Interviewer: The target is a cupin domain-containing protein from Bacillota, possibly just one domain of it: MTNPNRNFELFKVEVKPHCEYNSDGHAPKTQEYILVARGELTIQLATGKYVLKEGDSIHFDCYLPHIFINHLDTMLEFTDIIYYL

The starting antibody Fv, numbered sequentially along each chain (H: heavy, L: light, with target residues unprefixed), is: VH: EVQLVQSGAEVKKPGASVKVSCEASGYTYDYHYDNWVRQATGQGPEWMGWMFLSSGYPGYAQKFQGRVTLTGDTSISTAYMELSSLRSEDTAVYYCARELLPVGAKPKPKEELWGRGTLVTVSS VL: DIVMTQSPSILSASVGDRVTITCRASQTIYNYLAWYQQKPAEAPKLLIYKASTLQSGVPSRFSGSGSGTEFTLTISSLQPDDFGIYYCQQDINLKLNFGQGTKVEIK

Predicted structure:
Amino acid sequence: MTNPNRNFELFKVEVKPHCEYNSDGHAPKTQEYILVARGELTIQLATGKYVLKEGDSIHFDCYLPHIFINHLDTMLEFTDIIYYL
Amino acid sequence: EVQLVQSGAEVKKPGASVKVSCEASGYTYDYHYDNWVRQATGQGPEWMGWMFLSSGYPGYAQKFQGRVTLTGDTSISTAYMELSSLRSEDTAVYYCARELLPVGAKPKPKEELWGRGTLVTVSS
Amino acid sequence: DIVMTQSPSILSASVGDRVTITCRASQTIYNYLAWYQQKPAEAPKLLIYKASTLQSGVPSRFSGSGSGTEFTLTISSLQPDDFGIYYCQQDINLKLNFGQGTKVEIK
């Protein structure tokens, strides 16, 4: 759900078992916040690769390409906030 | 300190299979990718695939899809690469390379380990 | 697959020389580039990742630069231990494509 008059977009993201989501990056000067709700997120960022467990969060510059990966046999769910500076 | 110990050299006939092991000595259970890379004499390294050992789930290079099987046994911290239908051009040194992933959001220096390699020779 | 092309293929140099090796990617890989050194009968050794970040334990005479499609590895003053083969490798998409290598040998 997006609103063109807001400085952010909020998504609920679901990633099926053994699937990945590739992002080519967002507009310049954008930030992204992830909060893992269910499962484990493996994420590739320009700064490195990380594993986030349920309840973990991460904040990063999202104008560069990044990959969200679900390596488990169960559904991955996370909240994704893209904030425009 | 963690070391990756690979199984010994193998000599195989065309059409056979080979299974190379890669065991972490002194390892605690962390999240990591095990990459398999081979290198024929005089050639650059050739990536074969990755294994995310904690989940047991692999990803394969297209060239090797259908011939390579990557597996792992977390109870002994060991990854395996099996290559079937061997041909003479499969003669190479086979390496495992491990990238350890930090848990949580805090950036850390990259941690990467390489095995010493396993020579596989395919000859008639 | 992303093709990684190195130049030169062979570089003859003397101890103390400044050595420059280039790597070109077939499409932008931003800063997702690593440099490796390989000595005879050894596994590749990571020198630089993220195009310019020096791996722990690697001497400061090694440096990397570039982004996008063109990258450079520089050895400011070549030492006897630096002769060997150097590879670039991309890591933008979990599919690890290597260059074909640059051999640095004694002039």

Designer: Every structure and binding outcome here comes from computation, not experiment.

Interviewer: What does H:A105Y + L:L94Y do?

Designer: It brings a large predicted loss. H:A105 in CDR-H3 rests against I58, and L:L94 in CDR-L3 against K49 and I69. The tyrosines may be too bulky, but the mutant has no reliable placement to show that.

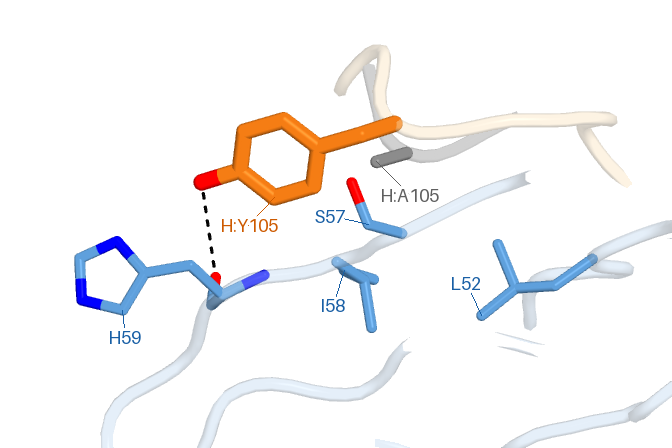
H:A105Y near S57 and I58, with the old side chain gray, the new one orange and target residues blue. These views use one predicted model apiece and draw its polar contacts as dashes; the text goes by what most predictions agree on, which may be fewer bonds.

Interviewer: And H:E99R + L:Y32G?

Designer: That scores far below the start, and its position is uncertain. H:E99 in CDR-H3 forms a salt bridge with K49, which arginine would probably repel. Glycine also removes a CDR-L1 ring that lies along Q44, L45 and A46.

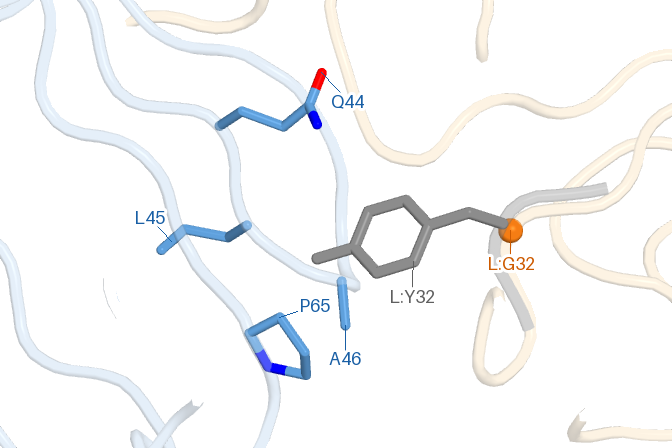
L:Y32G laid onto the earlier design's pose, beside Q44, L45, A46 and P65.

Interviewer: How does H:F52Y + L:Y32F fare?

Designer: It is predicted to bind better and becomes the current lead. In CDR-H2, H:Y52 keeps the contact with the target's H71 and adds a hydrogen bond to E40, while H:Y31 loses its own. L:F32 gives up hydrogen bonds to the A46 and P65 backbone but stays against Q44 and L45. Either mutation could be responsible.

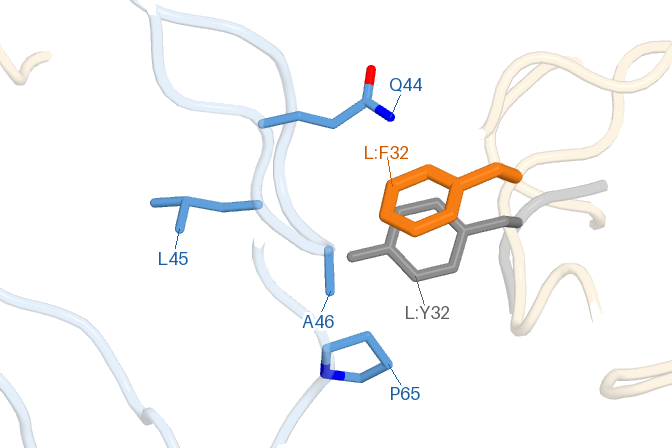
L:Y32F beside Q44, L45, A46 and P65.

Interviewer: What about H:Y52N + H:P102Y?

Designer: The modelled interaction gets weaker. H:N52 still touches H71 but loses the bond to E40. In CDR-H3, H:Y102 keeps proline's backbone bond to V51, adds one to K49 and spreads over G48 to Y50. Those additions apparently fail to offset the losses, which include H:V103 against K53 and L:F32 against Q44.

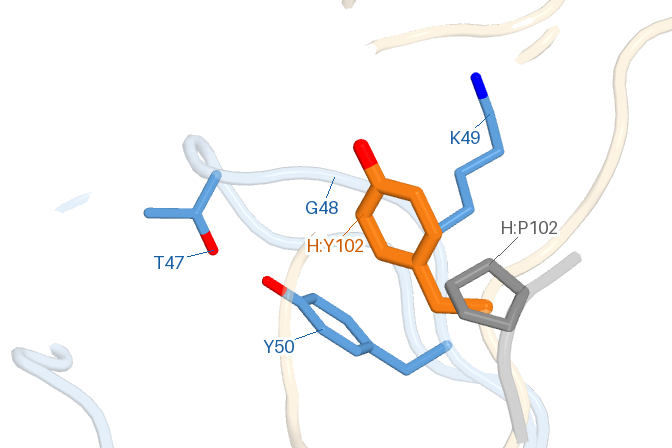
H:P102Y beside G48, K49 and Y50.

Interviewer: Take H:G104R + H:A105I.

Designer: The pair is expected to hurt. H:G104 bonds backbone to backbone with V51, and H:A105 touches I58. Larger side chains could crowd this close approach, though the mutant cannot be placed with confidence.

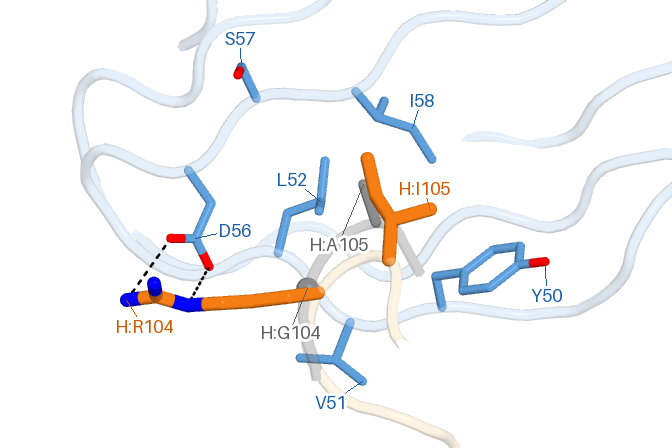
H:G104R + H:A105I near V51, S57 and I58.

Interviewer: And H:S54R + L:I92Y?

Designer: This is a predicted gain, and both carry forward. H:S54 in CDR-H2 has no lasting contact, whereas arginine reaches E40 and forms a salt bridge. In CDR-L3, L:Y92 retains isoleucine's backbone bond to Q44 and adds contact with I67. Both plausibly contribute, although H:Y31 loses its hydrogen bond to K53.

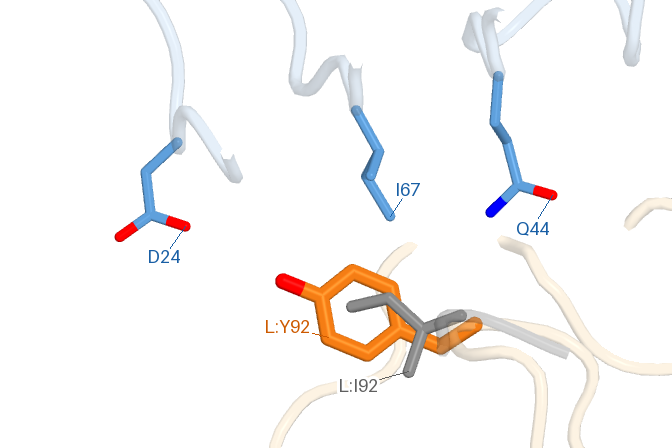
L:I92Y among D24, Q44 and I67.

Interviewer: What happens with H:A105S + L:Y30G?

Designer: It scores above the current lead and replaces it. H:S105 stays against I58, and its small hydroxyl bonds to the S57 backbone. L:G30 gives up tyrosine's bond to D24 and only grazes P65, but its CDR-L1 neighbours L:N31 and L:F32 now meet A46 and P65, perhaps because the loop can settle closer. H:Y31 regains its bond to K53, while L:Y92 loses its bond to Q44.

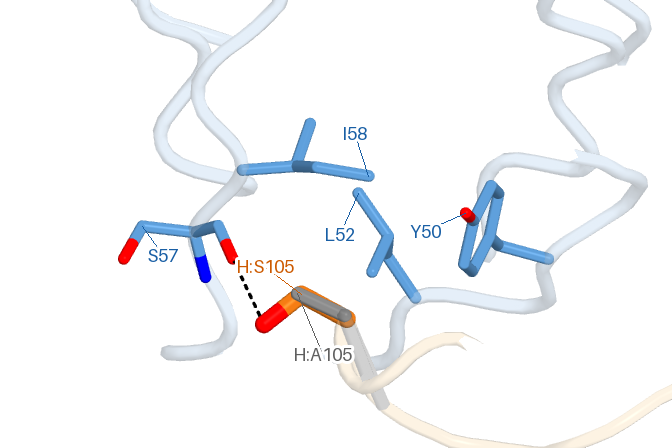
H:A105S beside S57 and I58.

Interviewer: How about H:K108G + L:G30Y?

Designer: That is predicted to bind worse. H:108 in CDR-H3 has no persistent target contact either way. The restored tyrosine leans on P65 and L:Y92 bonds to Q44 again, but L:N31 comes away from A46. The ring may displace its neighbour, or the new glycine may loosen CDR-H3.

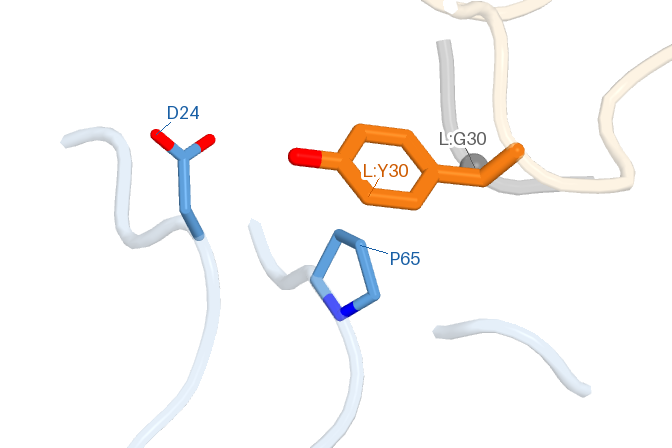
L:G30Y near D24 and P65.

Interviewer: And H:Y57A + H:P102N?

Designer: The predicted binding is essentially unchanged, so the current lead stays. Alanine in CDR-H2 only brushes the target's H18, where tyrosine made firm contact. H:N102 keeps the V51 backbone bond, adds bonds to the K49 backbone and touches Y50, while H:V103 leaves V51 and K53. Gains and losses may cancel.

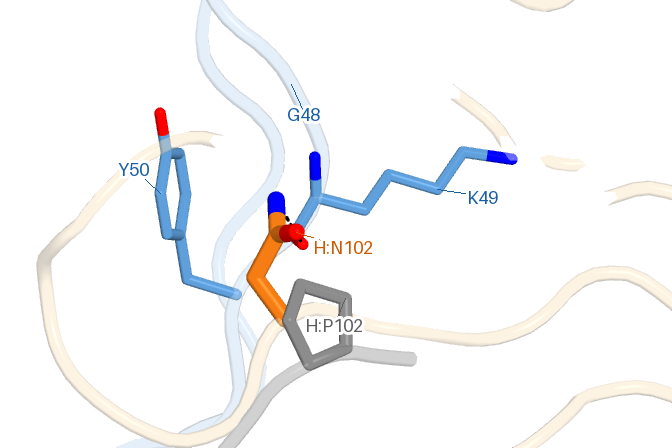
H:P102N beside G48, K49 and Y50.

Interviewer: What does H:Y31V + L:D91T give?

Designer: A large predicted loss, with no dependable bound structure. H:Y31 in CDR-H1 covers V51 and hydrogen-bonds to K53, and L:D91 in CDR-L3 forms a salt bridge with K49. Valine lacks the reach and hydroxyl, and threonine the charge, so both lysines probably lose a partner.

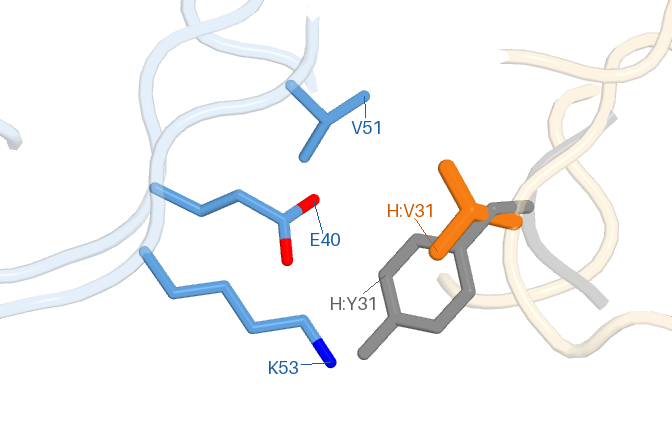
H:Y31V near E40, V51 and K53.

Interviewer: Consider H:E99R + L:F32I.

Designer: The modelled interaction becomes much weaker. H:R99 loses the K49 salt bridge and finds no stable replacement. L:I32 meets A46 and T47 instead of Q44, L45 and P65, and H:S105 detaches from S57 and I58. Both mutants with H:R99 suggest that charge reversal is costly, but each also removes the L:32 ring.

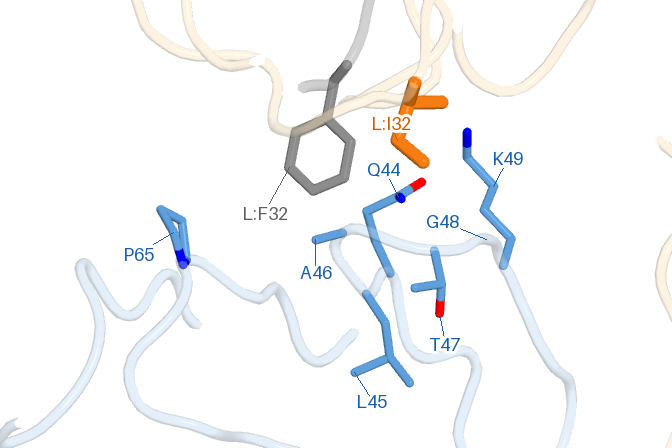
L:F32I near Q44, L45, A46, T47 and P65.

Interviewer: And H:R54S + L:Y92E?

Designer: It scores far below the current lead. Serine gives up the E40 salt bridge. L:Y92 hydrogen-bonds to D24 in the lead, while glutamate makes only a backbone bond to Q44. A negative charge near D24 is probably unfavorable.

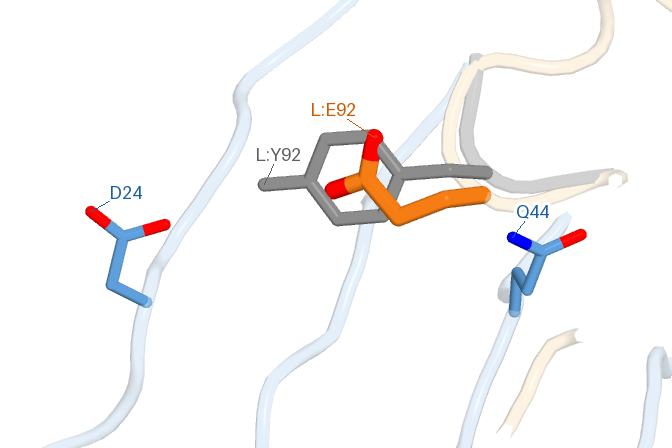
L:Y92E near D24 and Q44.

Interviewer: What about H:R54G + H:S105G?

Designer: These are expected to hurt. H:G54 cannot reach E40, and H:G105 loses the S57 bond and merely skims I58. New contacts, including H:Y31 with E40 and L:F32 with A46, apparently do not compensate.

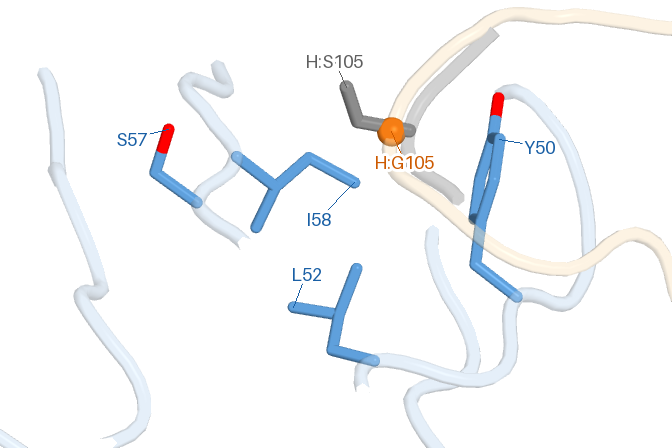
H:S105G near Y50, L52, S57 and I58.

Interviewer: How does H:S105A + L:F32Y do?

Designer: It is predicted to bind much worse, though both are starting residues. Alanine keeps I58 but loses the S57 bond. Tyrosine stays against Q44 and L45 and bonds to the Q44 backbone, yet leaves P65. The H:Y31 bond to K53, the L:Y92 bond to D24 and the L:N31 contact with A46 also go, so small changes may unsettle the wider fit.

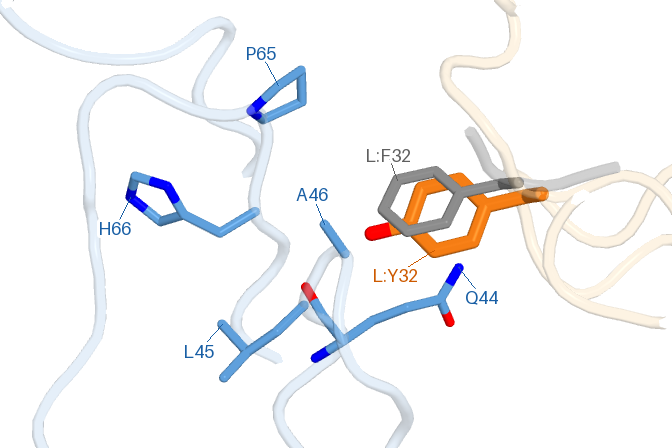
L:F32Y beside Q44, L45, A46 and P65.

Interviewer: And H:R54Y + L:K50A?

Designer: That is a predicted loss. H:Y54 touches E40 and L72 but cannot form a salt bridge. In CDR-L2, alanine gives up lysine's contact and hydrogen bond with T47, and hardly reaches A46. Either loss could matter.

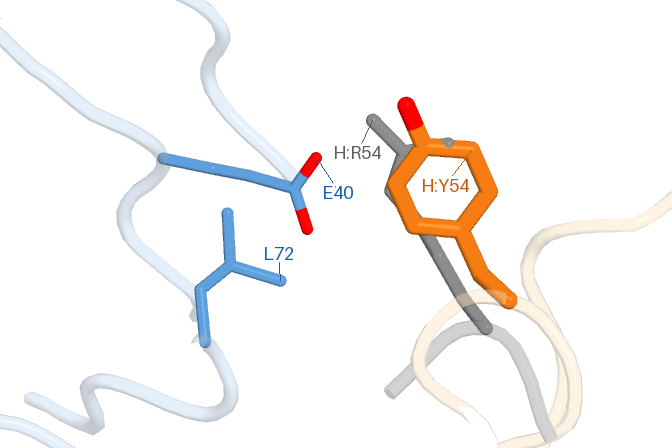
H:R54Y beside E40 and L72.

Interviewer: Which design comes out best overall?

Designer: The current lead, carrying H:F52Y + H:S54R + H:A105S + L:Y30G + L:Y32F + L:I92Y. It is predicted to bind far better than the start, with moderate confidence in the modelled interface.

Its sequence is: VH: EVQLVQSGAEVKKPGASVKVSCEASGYTYDYHYDNWVRQATGQGPEWMGWMYLRSGYPGYAQKFQGRVTLTGDTSISTAYMELSSLRSEDTAVYYCARELLPVGSKPKPKEELWGRGTLVTVSS VL: DIVMTQSPSILSASVGDRVTITCRASQTIGNFLAWYQQKPAEAPKLLIYKASTLQSGVPSRFSGSGSGTEFTLTISSLQPDDFGIYYCQQDYNLKLNFGQGTKVEIK

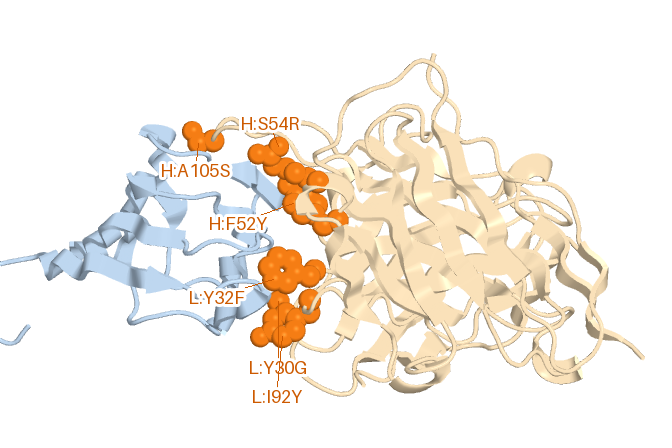
The final complex, with the target pale blue, the binder pale orange and side chains that differ from the start as orange spheres.

Interviewer: So what does this target want from a binder?

Designer: The predictions favor complementary charges: acidic H:E99 and L:D91 at K49, and basic H:R54 at E40. They favor CDR-H3 bonding to the V51 backbone through H:P102 and H:G104, followed by a small hydroxyl at H:105 for S57. Aromatic rings cover much of the rest: H:Y31 at V51 and K53, H:Y33, H:W50 and H:Y52 around H71, L:F32 over Q44, L45 and P65, and L:Y92 bonding to D24. Glycine is preferred at L:30, and L:K50 supplies a bond to T47.

They disfavor like charges near K49 or D24, bulk at H:104 and H:105, and replacing L:F32 or H:R54. Since the mutations all come in pairs, each single-position preference remains an inference.